The target was the SPIN-DOC-like zinc-finger domain-containing protein of Aphidinae.

Target sequence: MNVSKKRKIDSECRVFQHKWINQYFVIENKGKVMCLVCRELISVLKEYNIKWHYESKHKVKYDSLYGQLREIEVNKLQ

Starting nanobody (the binder, numbered sequentially): QVQLVESGGGLVQAGGSLRLSCAASGRDISIYSMAWFRQAPGKEREFVAAVSYNGRTDYADSVKGRFTISRDNAKNTVFLQMNSLKPEDTAVYYCAANLIDTRLRDREYYPYWGQGTQVTVSS

Predicted structure:
Amino acid sequence: MNVSKKRKIDSECRVFQHKWINQYFVIENKGKVMCLVCRELISVLKEYNIKWHYESKHKVKYDSLYGQLREIEVNKLQ
Amino acid sequence: QVQLVESGGGLVQAGGSLRLSCAASGRDISIYSMAWFRQAPGKEREFVAAVSYNGRTDYADSVKGRFTISRDNAKNTVFLQMNSLKPEDTAVYYCAANLIDTRLRDREYYPYWGQGTQVTVSS
């Protein structure tokens, strides 16, 4: 395992990325992630966990929304 | 589930200054873009100023150079410093919040609003 690659991944996983709101329909509050679609909490700030939740539960319904339509959906769900 | 409460409005003579505050609760505003809108009697609510989650600002032409929007995420608060006030600035001022920063000027795009604070500028 490449040590440099592992360190970069750990650093990125610790900080909520604003782009995940539009990508996965999530928000961050007080160190926890909440899904805007189903309102479930993801207590770990890791993209893998957030992406897995979205792909397993919401991908089929929401992947067809992109661009402005996807932003409008975030607005409705927030 | 963001609650917004404005304060700092009042009566001021033309040329004067006021500072409005918008206190947020329910969620941390650090991921939100925040805006001020205003509505004079008989007119539509109009954009005044916005600050995105990452600090980028935008101002209506009518207030640029006179008003300054700022945010303090640690206090969960947004401010509007209003200088060189004119009678035309008389309005109810509303704070608004949205997660998305691509349509900061569009009042229809904001899901969260305060109840407003009255600003009256006398000549």

Every structure and effect reported here was computed rather than measured.

The first mutant combined R27V, D28G and Y109N, and it seemed from the prediction to bind far less strongly than the parent sequence. In CDR1, Val27 lost arginine's packing against target Ile27 and Asn29, and Gly28 lost aspartate's hydrogen bonds to target Asn29 and Lys30. CDR3 position 109 stayed peripheral. A new salt bridge from binder Arg103 to target Glu71 apparently could not compensate.

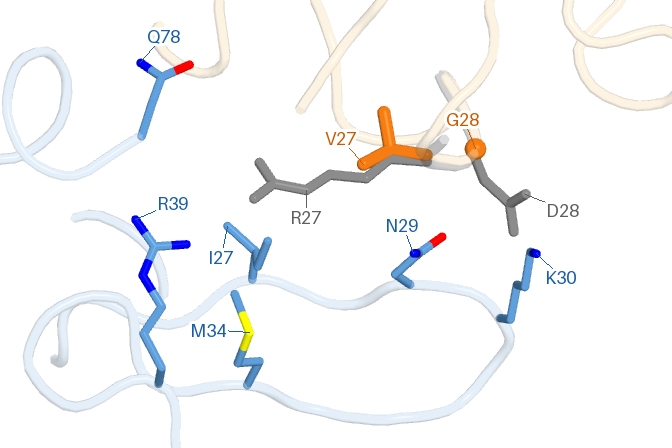
R27V and D28G near target Ile27, Asn29 and Lys30, with old side chains gray, new ones orange and target residues blue. Throughout, dashed lines are the polar contacts of just the one model drawn; a bond that most other predictions lack is treated as absent in the text.

In the computational screen, D28E, Y53W and I100F together were predicted to strengthen binding greatly. Ile100 in CDR3 had packed against target Glu71 and Val74, and the broader Phe100 ring also reached Ile21, Asn22 and Asn75. Trp53 in CDR2 kept the contact with target His18, Glu28 stayed against target Asn29 and Lys30, and binder Tyr32 gained a hydrogen bond to target Gln78. Fuller coverage of the target's helices was a plausible cause, though no mutation was isolated. This mutant became the parent sequence.

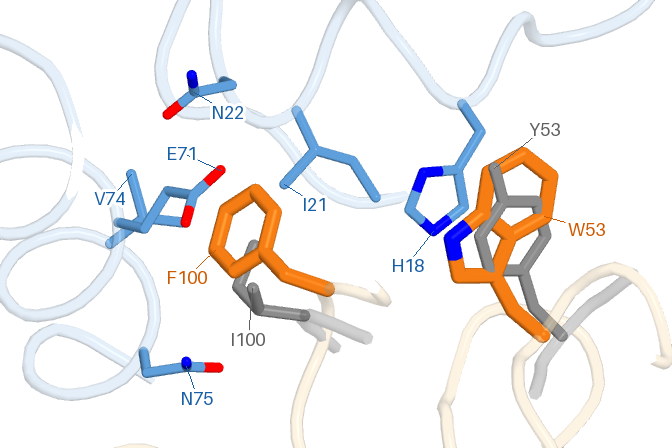
I100F and Y53W with target His18, Ile21, Asn22, Glu71, Val74 and Asn75.

Introducing E28S, L99Y and Y109F gave a steep decline in predicted binding. Ser28 let go of target Asn29 and Lys30. Tyr99 kept leucine's backbone hydrogen bonds but traded packing against target Gln78 for Val74 and Asn75. Phe109, lacking a hydroxyl, lost the hydrogen bond to target Glu71 and also the contact with Gln68. Any of these changes could have contributed.

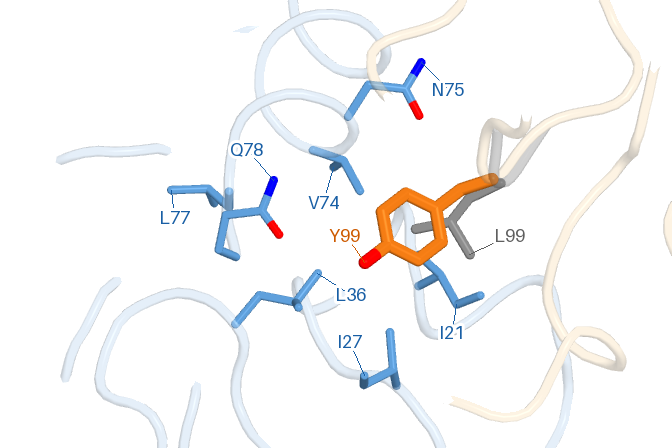
L99Y among target Ile21, Ile27, Val74, Asn75 and Gln78.

With R27M applied, predicted binding was sharply reduced. Binder Arg27 had packed against target Ile27 and Asn29 while lying near the like-charged Arg39. Methionine should have removed that repulsion while keeping a long side chain, yet the mutant could not be placed reliably on the target. The contacts did not explain why.

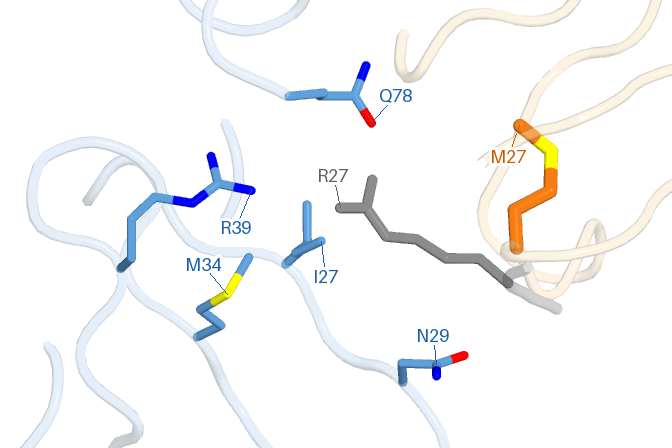
R27M laid onto the parent pose, near target Ile27, Asn29 and Arg39.

When E28T, W53Y and L99F went in, the parent sequence remained much the better binder in the model. Thr28 made no lasting contact where glutamate had held target Asn29 and Lys30. Tyr53 still lay against target His18, and Phe99 added target Val74 and Asn75 to leucine's contacts. As binder Arg27 also left target Asn29, a looser CDR1 may have outweighed the extra packing.

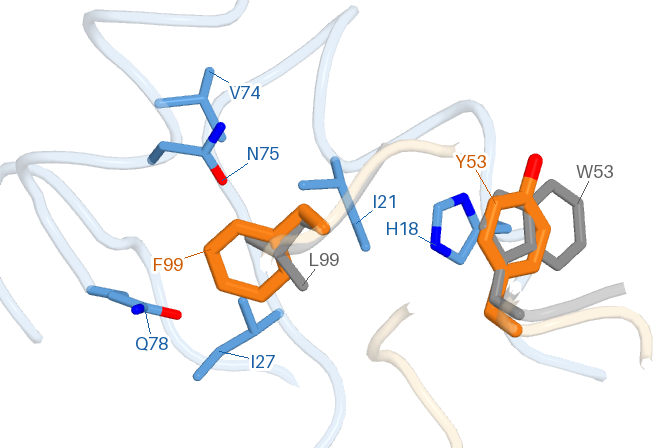
L99F and W53Y with target His18, Ile21, Ile27, Val74 and Asn75.

The I31K, F100K and Y109T mutant appeared, by prediction, to bind much more weakly than the parent sequence. No dependable complex emerged. Binder Ile31 and Phe100 had covered target Ile27, Ile21 and Val74, nonpolar surfaces probably ill suited to charged lysines. Threonine was also likely too short to replace Tyr109 across target Gln68, Glu71 and Ile72.

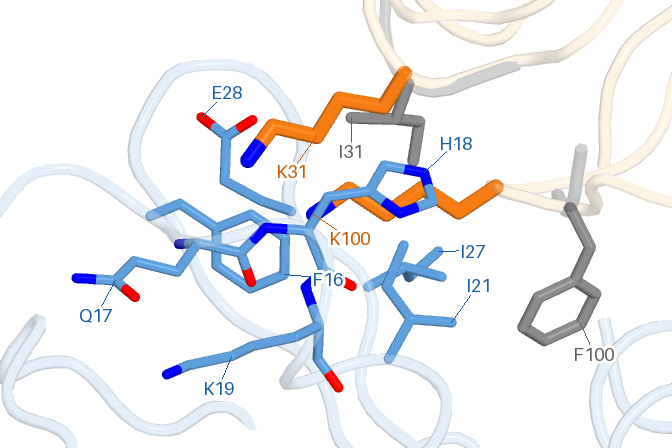
F100K and I31K laid onto the parent pose, with target Phe16, His18, Ile21 and Ile27.

In the screen, Y32E was predicted to weaken binding severely. Tyr32 in CDR1 had both packed against target Gln78 and hydrogen-bonded to it, whereas the mutant had no trustworthy placement. Glutamate can accept hydrogen bonds, so the missing ring or the added charge may have been the difficulty.

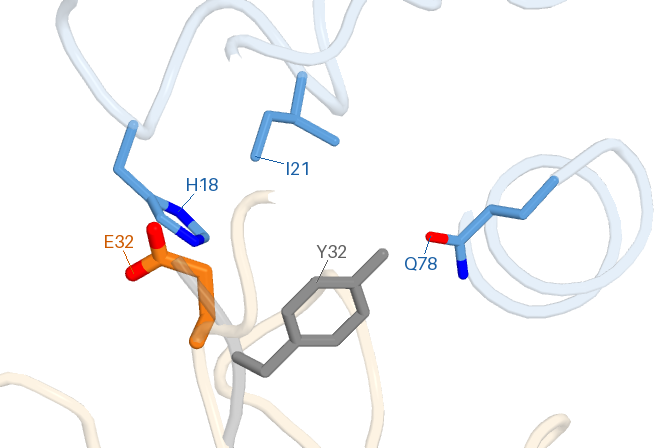
Y32E laid onto the parent pose, near target His18, Ile21 and Gln78.

Introducing E28T, F100V and P111N produced a large drop in modelled binding. This time Thr28 kept the contacts with target Asn29 and Lys30, and Asn111 in CDR3 added hydrogen bonds to target Asn75 and Gln78. However, the small Val100 retained only target Glu71 from phenylalanine's broad patch, and binder Tyr32 lost target Gln78. The new polar contacts seemed a poor exchange for that packing.

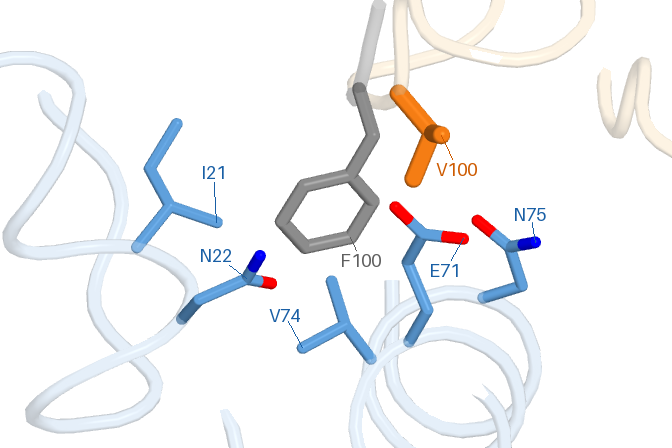
F100V facing target Ile21, Asn22, Glu71, Val74 and Asn75.

With Y112E in place, binding was expected to be greatly reduced. Tyr112 in CDR3 had rested against target Gln78, but glutamate found no stable partner. The binder shifted, and its Tyr109 lost the hydrogen bond to target Glu71, suggesting that the ring at 112 helped seat the loop.

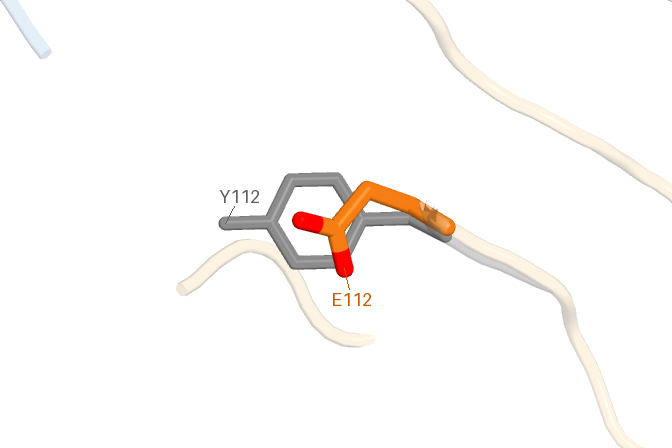
Y112E with the parent laid onto the mutant's pose and no target residue close enough to draw.

Once R27D, Y32Q and D106Q were made, the parent sequence was computed to be the far better binder. Asp27 could in principle have attracted target Arg39, but the model found no convincing arrangement. Gln32 removed the ring that had met target Gln78, while Asp106 in CDR3 had had no regular contact to lose. Positions 27 and 32 were the likelier causes, since each had already proved sensitive alone.

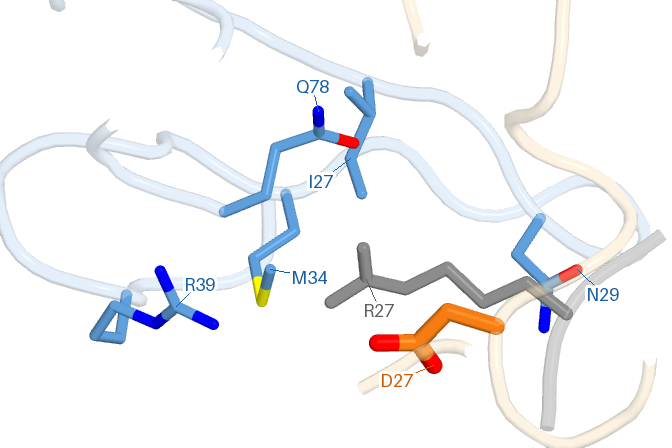
R27D laid onto the parent pose, near target Ile27, Asn29 and Arg39.

The mutant carrying R27I, Y109W and Y112F seemed in the model to bind far less strongly than the parent sequence. Its position on the target was uncertain. Both CDR3 mutations preserved aromatic character, but Trp109 lacked the hydroxyl suited to target Glu71, and Phe112 altered the ring beside target Gln78. Their effects could not be separated from the loss of binder Arg27.

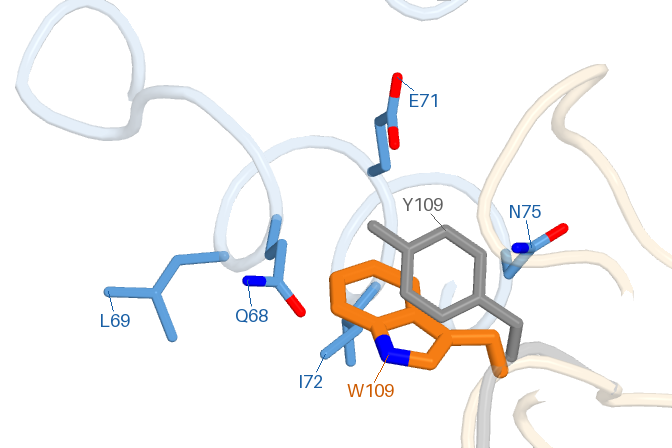
Y109W laid onto the parent pose, beside target Gln68, Glu71, Ile72 and Asn75.

The screen predicted that R27T, I31V and Y112W would weaken binding substantially. Val31 preserved isoleucine's contacts with target His18 and Ile27, and Trp112 still met target Gln78. The short Thr27, however, left target Ile27 and only grazed Asn29. Binder Glu28 lost its backbone hydrogen bond to that asparagine and binder Leu99 lost target Ile27, suggesting a weaker hold on the target's strands.

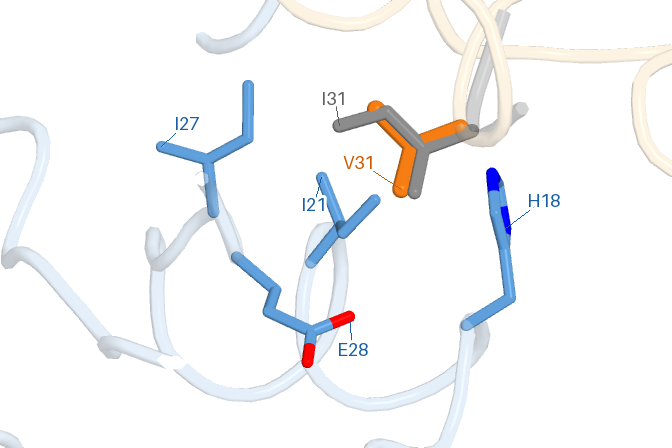
I31V near target His18, Ile21 and Ile27.

Introducing R27W alone brought a large decline in predicted binding. Despite its size, tryptophan only brushed target Asn29 and did not reproduce arginine's packing against target Ile27. The backbone hydrogen bonds from binder Glu28 to target Asn29 and binder Tyr109 to target Asn75 also disappeared. Taken with R27M, this suggested that neither bulk nor length could stand in for arginine.

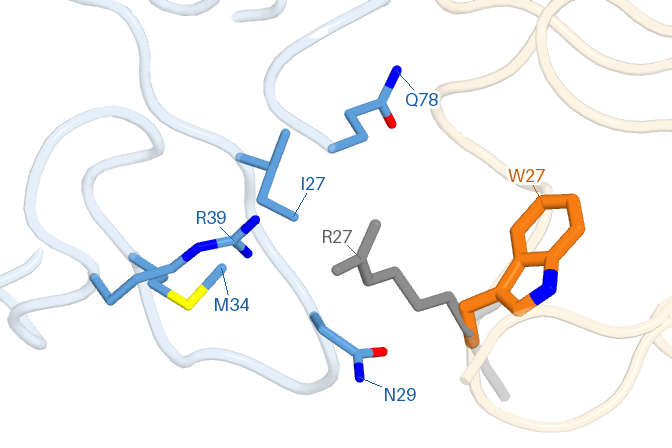
R27W near target Ile27, Asn29 and Arg39.

With W53P applied, modelled binding was much reduced. Proline did not maintain tryptophan's packing against target His18, and binder Arg27 and Glu28 both lost contacts with target Asn29. The missing aromatic surface, or proline's constraint on the CDR2 backbone, may have unsettled neighboring CDR1.

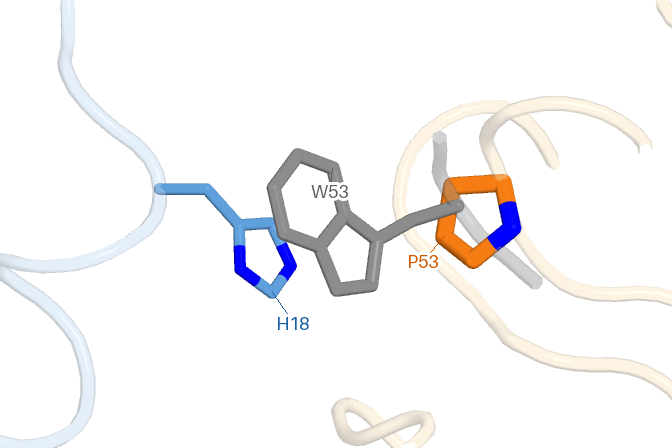
W53P beside target His18.

When G26N went ahead, the parent sequence was outperformed in predicted binding. Like glycine, Asn26 in CDR1 only skimmed target Asn29. Farther away, binder Pro111 gained packing against target Lys76 and binder Tyr112 hydrogen-bonded to its backbone, while binder Arg27 and Thr102 lost packing against target Asn29 and Glu71, respectively. Local contacts did not explain the gain, which may have reflected a change in loop conformation. This mutant became the parent sequence.

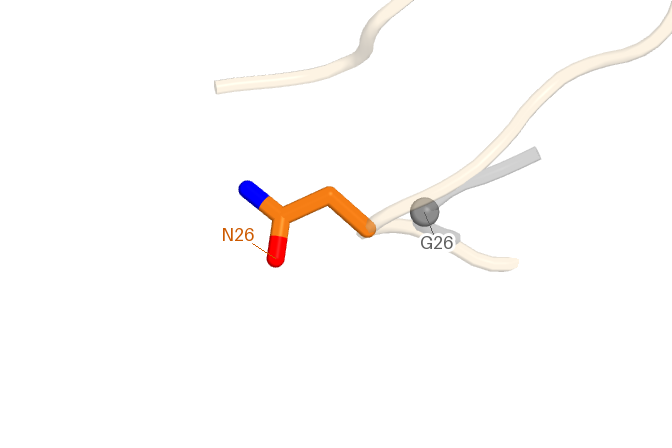
G26N, with no target residue close enough to draw.

The W53Y, L99F and F100I mutant appeared in the prediction to bind much less strongly than the parent sequence. It yielded no reliable complex. Two mutations restored the smaller starting residues facing target His18 and the Glu71 to Asn75 stretch, while Phe99 put a ring where leucine had fitted against target Ile21 and Ile27. Lost coverage and crowding were both possible.

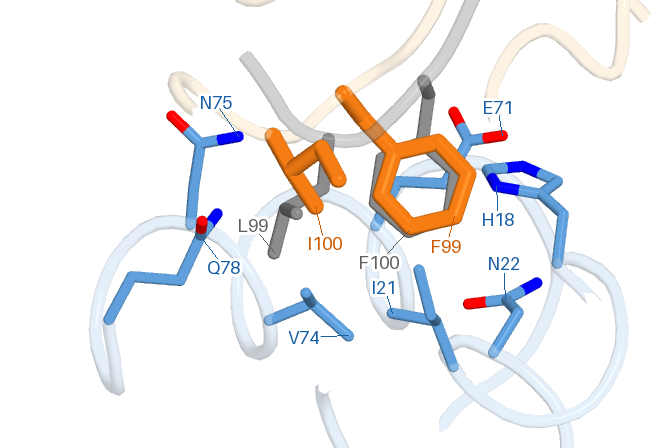
L99F and F100I laid onto the parent pose, with target His18, Ile21, Asn22, Glu71, Val74 and Asn75.

The best design carried G26N, D28E, Y53W and I100F. Its interface was modelled with confidence, and it was predicted to bind far better than the start.

Final sequence: QVQLVESGGGLVQAGGSLRLSCAASNREISIYSMAWFRQAPGKEREFVAAVSWNGRTDYADSVKGRFTISRDNAKNTVFLQMNSLKPEDTAVYYCAANLFDTRLRDREYYPYWGQGTQVTVSS

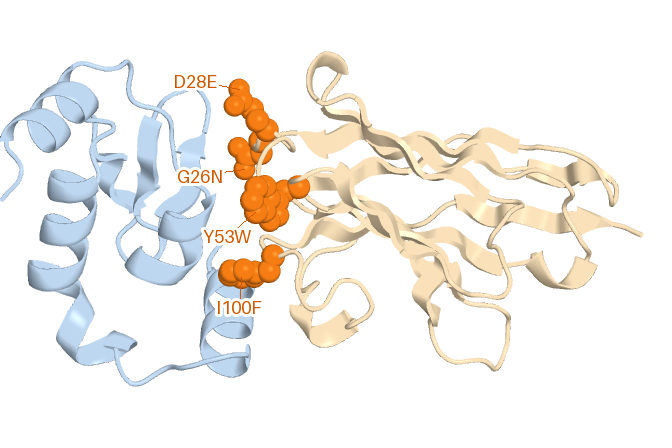
The final complex, with the target pale blue, the binder pale orange and side chains that differ from the start as orange spheres.

Overall, the predictions favored a hydrophobic center, with binder Ile31 and Leu99 against target Ile21 and Ile27, and their backbones hydrogen-bonded to target His18. Around it they favored aromatic binder residues: Trp53 on target His18, Phe100 across target Asn22, Glu71, Val74 and Asn75, Tyr32 and Tyr112 at target Gln78, and Tyr109 along target Gln68, Glu71 and Ile72, hydrogen-bonded to the glutamate. In CDR1 they favored Asn26, Glu28 against target Asn29 and Lys30, and Arg27 despite the nearby target Arg39.

Single mutations argued against methionine or tryptophan at binder position 27, glutamate at 32 or 112, and proline at 53. More tentatively, because they came only in combinations, the predictions disfavored small residues at 28, lysine at 31, aromatic rings at 99, smaller or charged residues at 100, and replacing the tyrosine at 109.